# Changing a nanobody at the surface of thymidylate kinase

An arginine on a helix near the C terminus of thymidylate kinase marked this target site, offering a charge, hydrogen-bond donors and a long aliphatic stem in a single side chain.

Target sequence: MNRPLFVSLDGPKGTGKTTLLEAVTKALRADNQKVIRLCEKKSDPYRGETMALVNRLVRSPCRDLELAVCQRLADSRYWISQHVLTKQPADSIILIDRWYPSDAAFRRIVPFAEILRLNIDRDVRVPDLHVGVVTAPEVSWARAAARTRGLSSTVMHRLEEHVASTQAFERAVADHGWVLCRNEGTIEDATMQVVAEIHKALRCAAERLSGRV

Starting nanobody: EVQLLESGGGEVQPGGSLRLSCAASGFTLSKYYMSWYRQAPGKQREWVSTILTDGETFYAESVKGRFTISRDNAKNTLYLQMSSLRAEDTAVYYCAALSGSYGPLQIDNPVLVKYWGQGTLVTVKP

Predicted complex (target, then binder):
Amino acid sequence: MNRPLFVSLDGPKGTGKTTLLEAVTKALRADNQKVIRLCEKKSDPYRGETMALVNRLVRSPCRDLELAVCQRLADSRYWISQHVLTKQPADSIILIDRWYPSDAAFRRIVPFAEILRLNIDRDVRVPDLHVGVVTAPEVSWARAAARTRGLSSTVMHRLEEHVASTQAFERAVADHGWVLCRNEGTIEDATMQVVAEIHKALRCAAERLSGRV
Amino acid sequence: EVQLLESGGGEVQPGGSLRLSCAASGFTLSKYYMSWYRQAPGKQREWVSTILTDGETFYAESVKGRFTISRDNAKNTLYLQMSSLRAEDTAVYYCAALSGSYGPLQIDNPVLVKYWGQGTLVTVKP
Repeated sequence: MNRPLFVSLDGPKGTGKTTLLEAVTKALRADNQKVIRLCEKKSDPYRGETMALVNRLVRSPCRDLELAVCQRLADSRYWISQHVLTKQPADSIILIDRWYPSDAAFRRIVPFAEILRLNIDRDVRVPDLHVGVVTAPEVSWARAAARTRGLSSTVMHRLEEHVASTQAFERAVADHGWVLCRNEGTIEDATMQVVAEIHKALRCAAERLSGRV
Repeated sequence: EVQLLESGGGEVQPGGSLRLSCAASGFTLSKYYMSWYRQAPGKQREWVSTILTDGETFYAESVKGRFTISRDNAKNTLYLQMSSLRAEDTAVYYCAALSGSYGPLQIDNPVLVKYWGQGTLVTVKP
């Protein structure tokens, strides 16, 4: 009995991740793959409580509030793991818009190693493939600042803070061997890279199963 | 209160066999992905084998065909049957229970290990 391939796309705000997700989904479906698109925040049964804590953290940054946000998110991801991810067809690819790797970009006080441990100890489902999406920090900053919500849901109010956040995220990607997608050329180039990584993951999973025959 | 206790290590000649055991207490072994890892002197800990909750098994290329992972749910015990042992199999062998991993590609990631055993030494002598 195979399980669905679970893929997360994560990164700082303003990197074109949503557009990339749409393009990757289209490309995989054109190749006759069953793709389930999910979004962490839309799947979160505690979204109101999560946003209340985030808003408090943005107004008054401190470790206790940031840790509470991290714990709230890990509990939400556990719920999604048990009640949403388990219900997906075994022959599908789950593409989720954000999972715990995004905390490496968004959390400034609690170290990512501690955040990762929080999620693992709560039995949060681990992606088969982690894709980190980055763009030149000046570009992603400008995009994030121009959006309707702007930067209101983050503690980062200056370009240099965003640069540091992007660098911290890239360090986490490198430290954990996740795939890094630099969405700095065409969307087509980034899409081809991510699709190729997903196809490789599918082949590896199939080869593990066929090795018994 | 969770414990993983390995046993069955020792010295063996090349081509010989050993059976490692890992007794689990404080949790139900069959509800976790269970793995063996090994660490040779001066090297990083490396994945050896995993058995999934449904009984499906996976092996590192270096041990495929020579090692067999199994479990006895009634005894809450994990096993590693090793045969055709070679000098490069000399290592401390660790039992591991993986936390939160349900995907086919994350069975060999030591960062995901929730519980580690103490280790048992296997020495393959010339």

All structures and binding outcomes described here were computed rather than measured. Residues are numbered sequentially along each chain, not by an antibody scheme.

That arginine, target Arg208, initially met Phe58 from the binder's CDR2 loop and Pro104, Ile107 and Asp108 from CDR3. Other CDR3 residues followed the target from Arg117 to Asp128. Each variant was made from, and compared with, the best design so far, called the reference. Changes were kept only when the modelled interface improved.

## Variant 1: p.Ser101Gly

Binder Ser101, in CDR3, had no lasting target contact. With glycine in its place, the modelled interface improved, and this became the reference. Gly101 made no steady contact either, although binder Glu56 now touched target Met1. The contacts hardly explained the gain; glycine may have eased the loop's conformation.

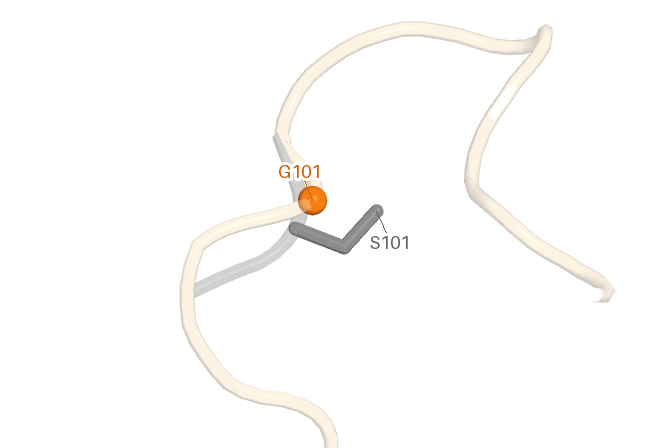
The p.Ser101Gly change, with old in gray and new in orange; target residues, blue in close-ups, are too distant to appear here. Here and below, any dashes link polar atoms that lie close in one sampled model; the discussion ignores those that don't recur across predictions.

## Variant 2: p.Glu56Ser, p.Phe58Val, p.Pro104Ile

Binder Glu56 had touched target Met1, Phe58 had covered Arg208 and Leu209, and Pro104 had met Ala205 and Arg208. The modelled interface improved, and all three changes were kept. Ser56 hydrogen-bonded to target Arg212, and Val58 stayed against Arg208. Ile104 spanned target Ala205, Arg208 and Leu209, adding a backbone bond to Asp128. Fuller coverage of the helix may have helped, but no change was isolated.

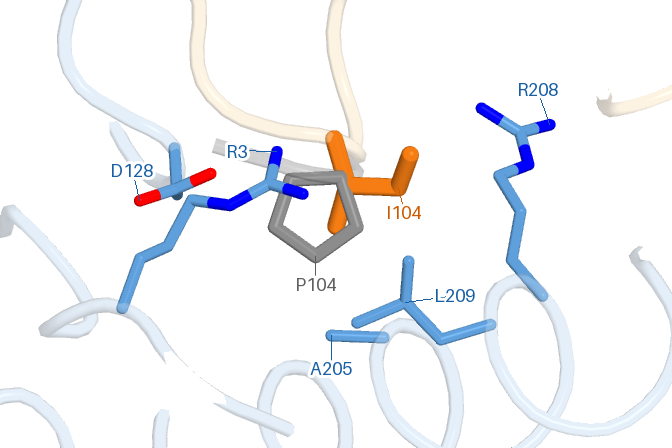
The p.Pro104Ile change beside target Asp128, Ala205, Arg208 and Leu209.

## Variant 3: p.Ser56Asp, p.Val58Ile, p.Ser99Glu

Binder Ser56 had bonded to target Arg212, Val58 had rested on Arg208, and Ser99 had grazed Asp123 and Val124. The modelled interface deteriorated sharply. In a different pose, Asp56 formed salt bridges with target Arg3 and Arg212, Glu99 paired with Arg117, and Ile58 touched Arg208. The added acids may have drawn the binder into a poorer overall fit.

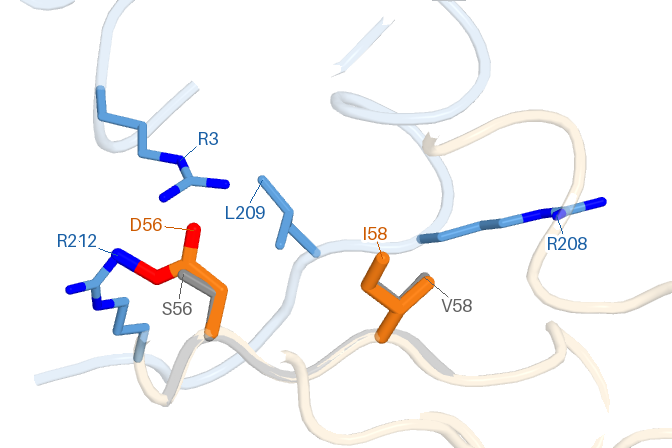
The p.Ser56Asp and p.Val58Ile changes near target Arg3, Arg208 and Arg212, with the old binder laid onto the new pose.

## Variant 4: p.Gly100Lys, p.Asp108Glu, p.Asn109Asp

Of these CDR3 residues, only Asp108 had a steady partner, target Arg208. The modelled interface remained about the same. Glu108 preserved the salt bridge, and Asp109 brushed target His176. Lys100 engaged target Asp123 and binder Gly101 bonded to the Val126 backbone, but bonds to target Arg3 and Arg125 disappeared. Gains and losses apparently balanced.

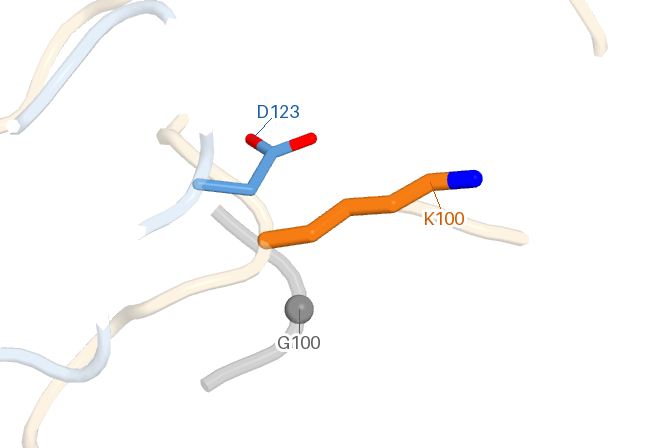
The p.Gly100Lys change beside target Asp123.

## Variant 5: p.Val111Ala

Binder Val111 had hydrogen-bonded to target Arg117 through its backbone. When it was shortened, the modelled interface deteriorated. Ala111 retained that bond, so the contacts did not explain the result.

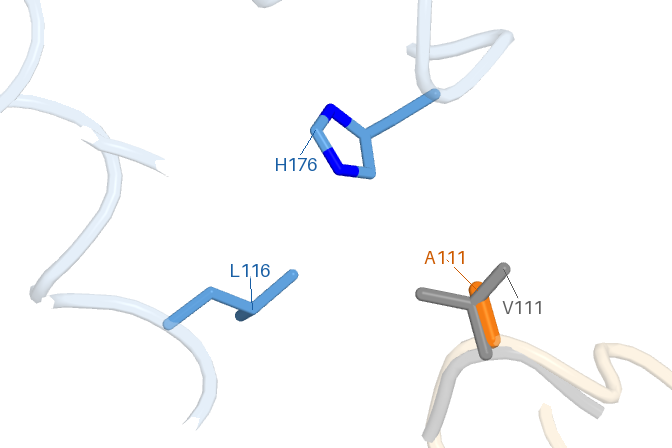
The p.Val111Ala change near target Leu116 and His176.

## Variant 6: p.Gly100Lys, p.Tyr102Val, p.Val111Ala

Binder Gly100 had lacked a steady partner, Tyr102 had leaned on target Val126, and Val111 had bonded to Arg117. The modelled interface improved greatly, making this the reference.

Lys100 lay against target Asp123 and bonded to it through the binder backbone, Ala111 kept its bond, and Val102 only skimmed the target. Target Val126 gained a backbone bond with binder Gly101 and packing from Leu112. Removing the tyrosine ring may have let the loop settle. However, those contacts had also appeared in variant 4, and Ala111 alone had been unfavorable, so the credit belonged to the combination.

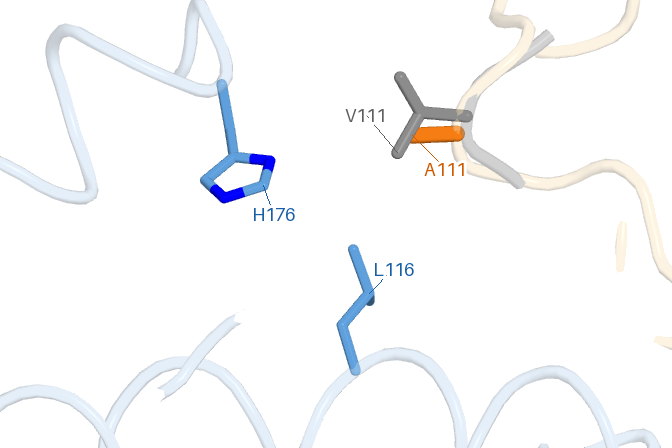
The p.Val111Ala change in this combination, near target Leu116 and His176.

## Variant 7: p.Leu52Tyr, p.Asp54Tyr, p.Gln106Trp

Binder Leu52 and Asp54 had held target Arg212, while Gln106 had touched Val126 and bonded to the Asp128 backbone. With three aromatics introduced, the modelled interface deteriorated. Neither tyrosine engaged Arg212. Trp106 reached target Pro127 and His130, but binder Ile107 and Leu112 lost packing, suggesting that the added bulk disturbed its neighbors.

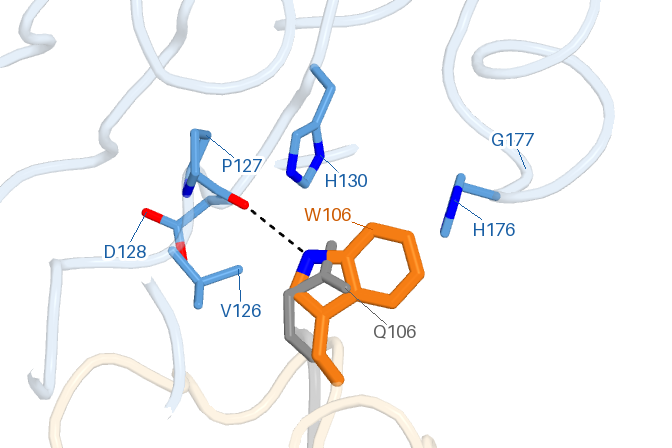
The p.Gln106Trp change among target Val126, Pro127, Asp128 and His130.

## Variant 8: p.Ser99Tyr

Binder Ser99 had hydrogen-bonded to target Asp123 and the Ile120 backbone. Tyrosine left the modelled interface essentially unchanged. It covered target Ile120 and Asp121 and bonded to the latter, but binder Gln106, Val113 and Lys114 lost hydrogen bonds, probably offsetting the gain.

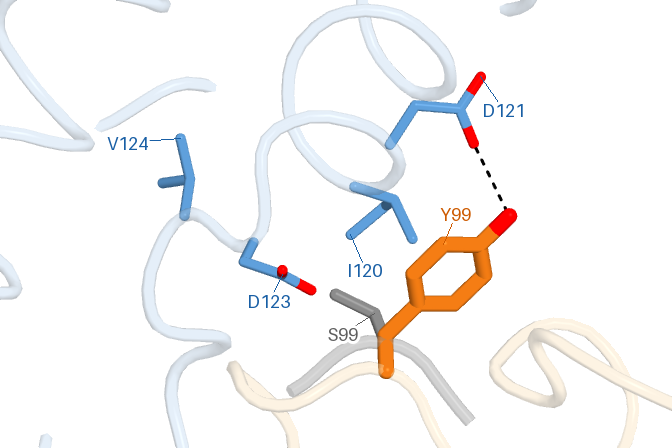
The p.Ser99Tyr change beside target Ile120, Asp121 and Asp123.

## Variant 9: p.Leu105Phe

Binder Leu105 had nestled among target Asp128, Ala201, Cys204 and Ala205. The modelled interface deteriorated with phenylalanine. The ring reached target Leu5 but left Cys204, and binder Ile104 and Ile107 lost contacts with the helix. Leucine's shape seemed better matched to this patch of small side chains.

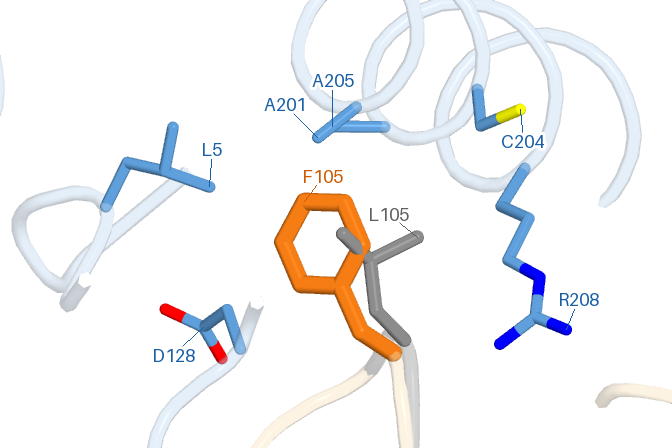
The p.Leu105Phe change among target Leu5, Asp128, Ala201, Cys204 and Ala205.

## Variant 10: p.Val102Phe

Binder Val102 had only grazed target Arg3 and Val126. Here the modelled interface deteriorated greatly. Phe102 lay against Val126, and bonds to target Arg3 and Arg125 returned, but binder Asp54 and Ser56 lost contacts with Arg212. Together with variant 6, this suggested that a ring here favored a poorer arrangement despite making more local contact.

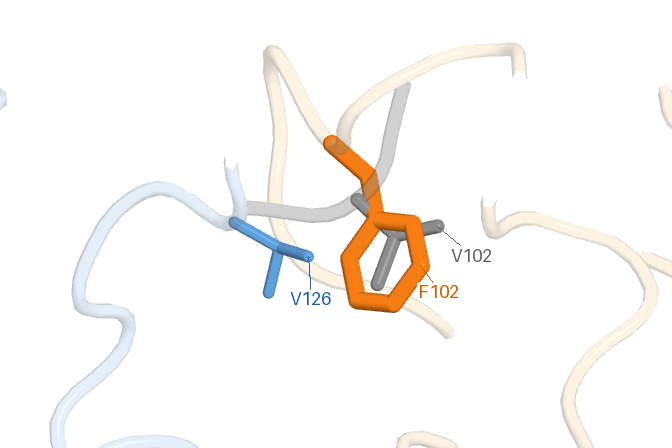
The p.Val102Phe change beside target Val126.

## Variant 11: p.Tyr59Leu, p.Ser99Asp, p.Gly101Tyr

Binder Tyr59 had brushed target Val213, Ser99 had bonded to Ile120 and Asp123, and Gly101 had paired with the Val126 backbone. A large deterioration of the modelled interface followed. The pose shifted: Tyr101 met target Leu116, Ile120, His176 and Trp178, Leu59 grazed Gly211, and Asp99 had no steady partner. Crowding at position 101 or repulsion between Asp99 and the target's aspartates could have contributed.

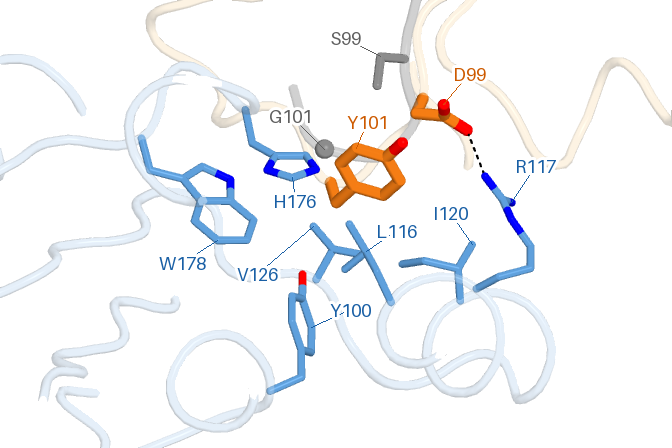
The p.Gly101Tyr and p.Ser99Asp changes near target Leu116, Ile120, His176 and Trp178, with the old binder laid onto the new pose.

## Variant 12: p.Asp54Trp, p.Ser99Phe, p.Ala111Glu

Binder Asp54 had paired with target Arg212, Ser99 with Ile120 and Asp123, and Ala111 with Arg117. The modelled interface deteriorated. Trp54 scarcely reached target Asn2, while Glu111 kept its backbone bond. Phe99 covered target Ile120 and Asp121, but binder Val113 and Lys114 lost hydrogen bonds. Unlike tyrosine, phenylalanine offered no compensating hydroxyl, which may have been part of the cost.

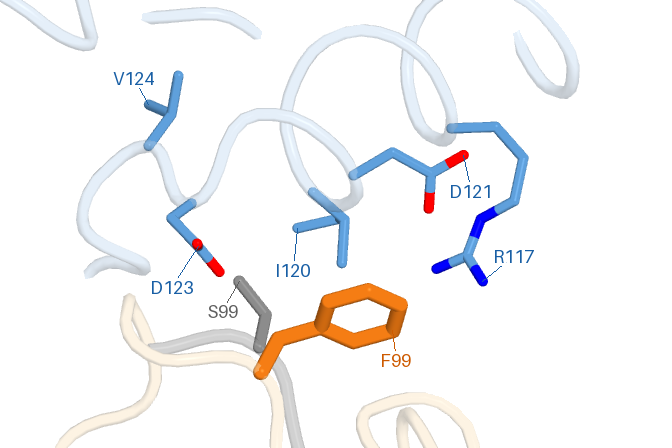
The p.Ser99Phe change beside target Arg117, Ile120, Asp121 and Asp123.

## Variant 13: p.Gly101Asp, p.Ala111Asp, p.Leu112Arg

Binder Gly101 and Ala111 had made backbone bonds to target Val126 and Arg117, and Leu112 had rested on Ile120 and Val126. The modelled interface deteriorated severely. No reliable pose emerged, so new contacts could not be assigned. Placing charges against a hydrophobic patch was a plausible cause.

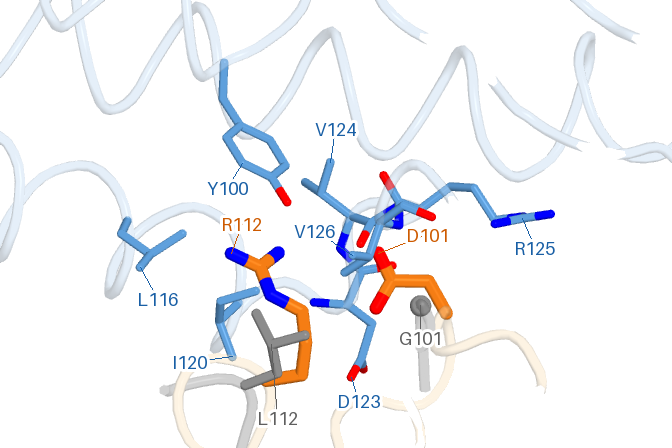
The p.Gly101Asp and p.Leu112Arg changes near target Ile120, Asp123 and Val126, with the variant laid onto the earlier pose.

## Variant 14: p.Asp54Ser

Binder Asp54 had formed a salt bridge with target Arg212. The modelled interface held roughly steady. Ser54 had no lasting contact, while binder Lys64 gained a bond to the backbone of target Val213. The salt bridge therefore seemed dispensable or readily compensated.

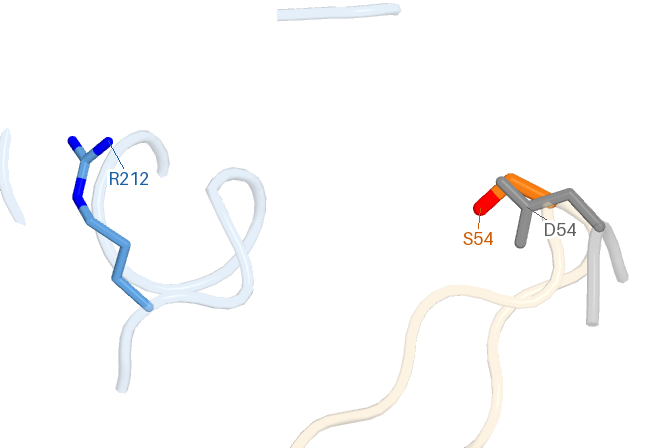
The p.Asp54Ser change beside target Arg212.

## Variant 15: p.Ser56Gly, p.Leu105Ile, p.Lys114Tyr

Binder Ser56 had touched target Arg212, Leu105 had occupied the patch around Cys204, and Lys114 had engaged Asp121 and formed a salt bridge with Asp123. The modelled interface deteriorated markedly. Gly56 made only glancing contact, whereas Ile105 kept leucine's partners. Tyr114 still touched both aspartates but lacked a complementary charge, a possible cause that was not tested alone.

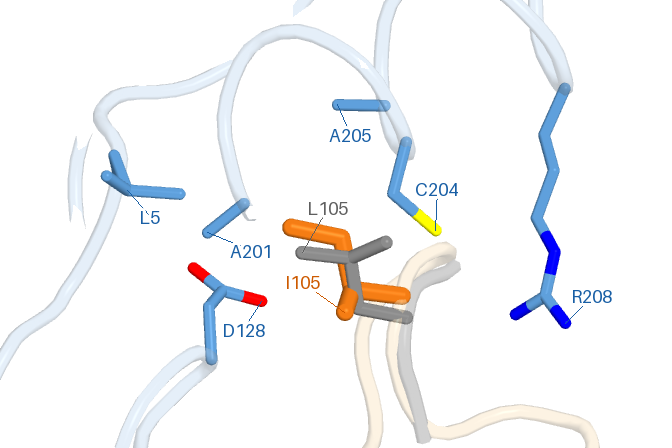
The p.Leu105Ile change among target Asp128, Ala201, Cys204, Ala205 and Arg208.

## Variant 16: p.Thr57Arg

Binder Thr57 had bonded backbone to backbone with target Val213. Arginine made no appreciable difference to the modelled interface. The bond persisted, presumably because it did not depend on the side chain.

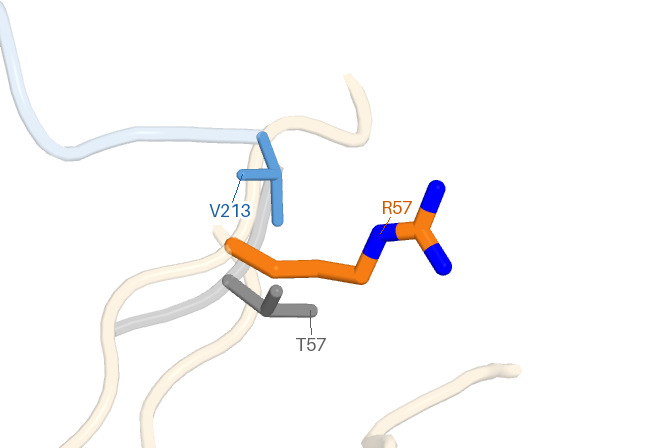
The p.Thr57Arg change beside target Val213.

## Variant 17: p.Lys100His, p.Ile107Tyr, p.Leu112Met

Binder Lys100 had contacted target Asp123, Ile107 had touched Arg208, and Leu112 had covered Ile120 and Val126. The modelled interface deteriorated steeply. In an altered pose, His100 met target Leu116 and Ile120, Tyr107 met Cys204, and Met112 met His176 and Gly177. Disturbing several anchors together probably unseated CDR3.

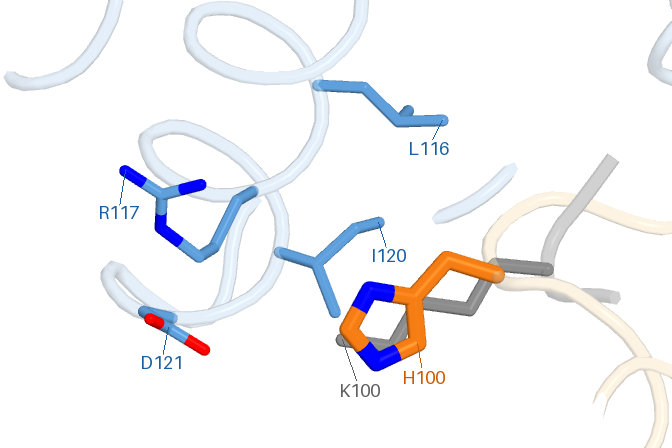
The p.Lys100His change near target Leu116, Arg117, Ile120 and Asp121, with the old binder laid onto the new pose.

## The resulting design

Variant 6 was the best overall, with a modelled interface greatly improved over the start. It carried p.Glu56Ser, p.Phe58Val, p.Gly100Lys, p.Ser101Gly, p.Tyr102Val, p.Pro104Ile and p.Val111Ala, and its pose was predicted with confidence.

Final sequence: EVQLLESGGGEVQPGGSLRLSCAASGFTLSKYYMSWYRQAPGKQREWVSTILTDGSTVYAESVKGRFTISRDNAKNTLYLQMSSLRAEDTAVYYCAALSKGVGILQIDNPALVKYWGQGTLVTVKP

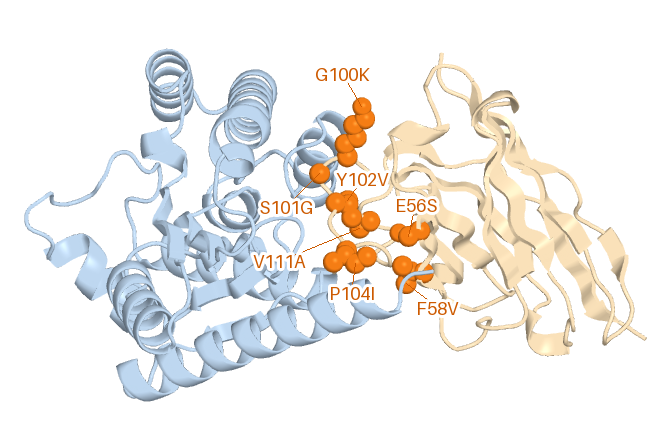
The whole final complex, with the target pale blue, the binder pale orange and side chains that differ from the start as orange spheres.

## What this target wanted from a binder

The predictions favored a CDR3 that joined two target surfaces. At the C-terminal helix, aliphatic binder residues Ile104, Leu105 and Ile107 covered target Ala201, Cys204, Ala205 and Arg208, while an acid at binder position 108 paired with that arginine. On the other surface, hydrophobic binder Leu112 covered target Ile120 and Val126, and positive Lys114 met Asp121 and Asp123. Glycine at binder position 101, valine at 102 and a hydroxyl-bearing residue at 99 accompanied a network of backbone hydrogen bonds. In CDR2, positions 54 and 57 tolerated the single changes tried.

The predictions disfavored phenylalanine at binder positions 102 and 105, as well as combinations that put an acid at 99, bulk or charge at 101, a charge at 112 or a neutral residue at 114. New salt bridges and aromatic contacts brought no predicted benefit when the established pose was lost.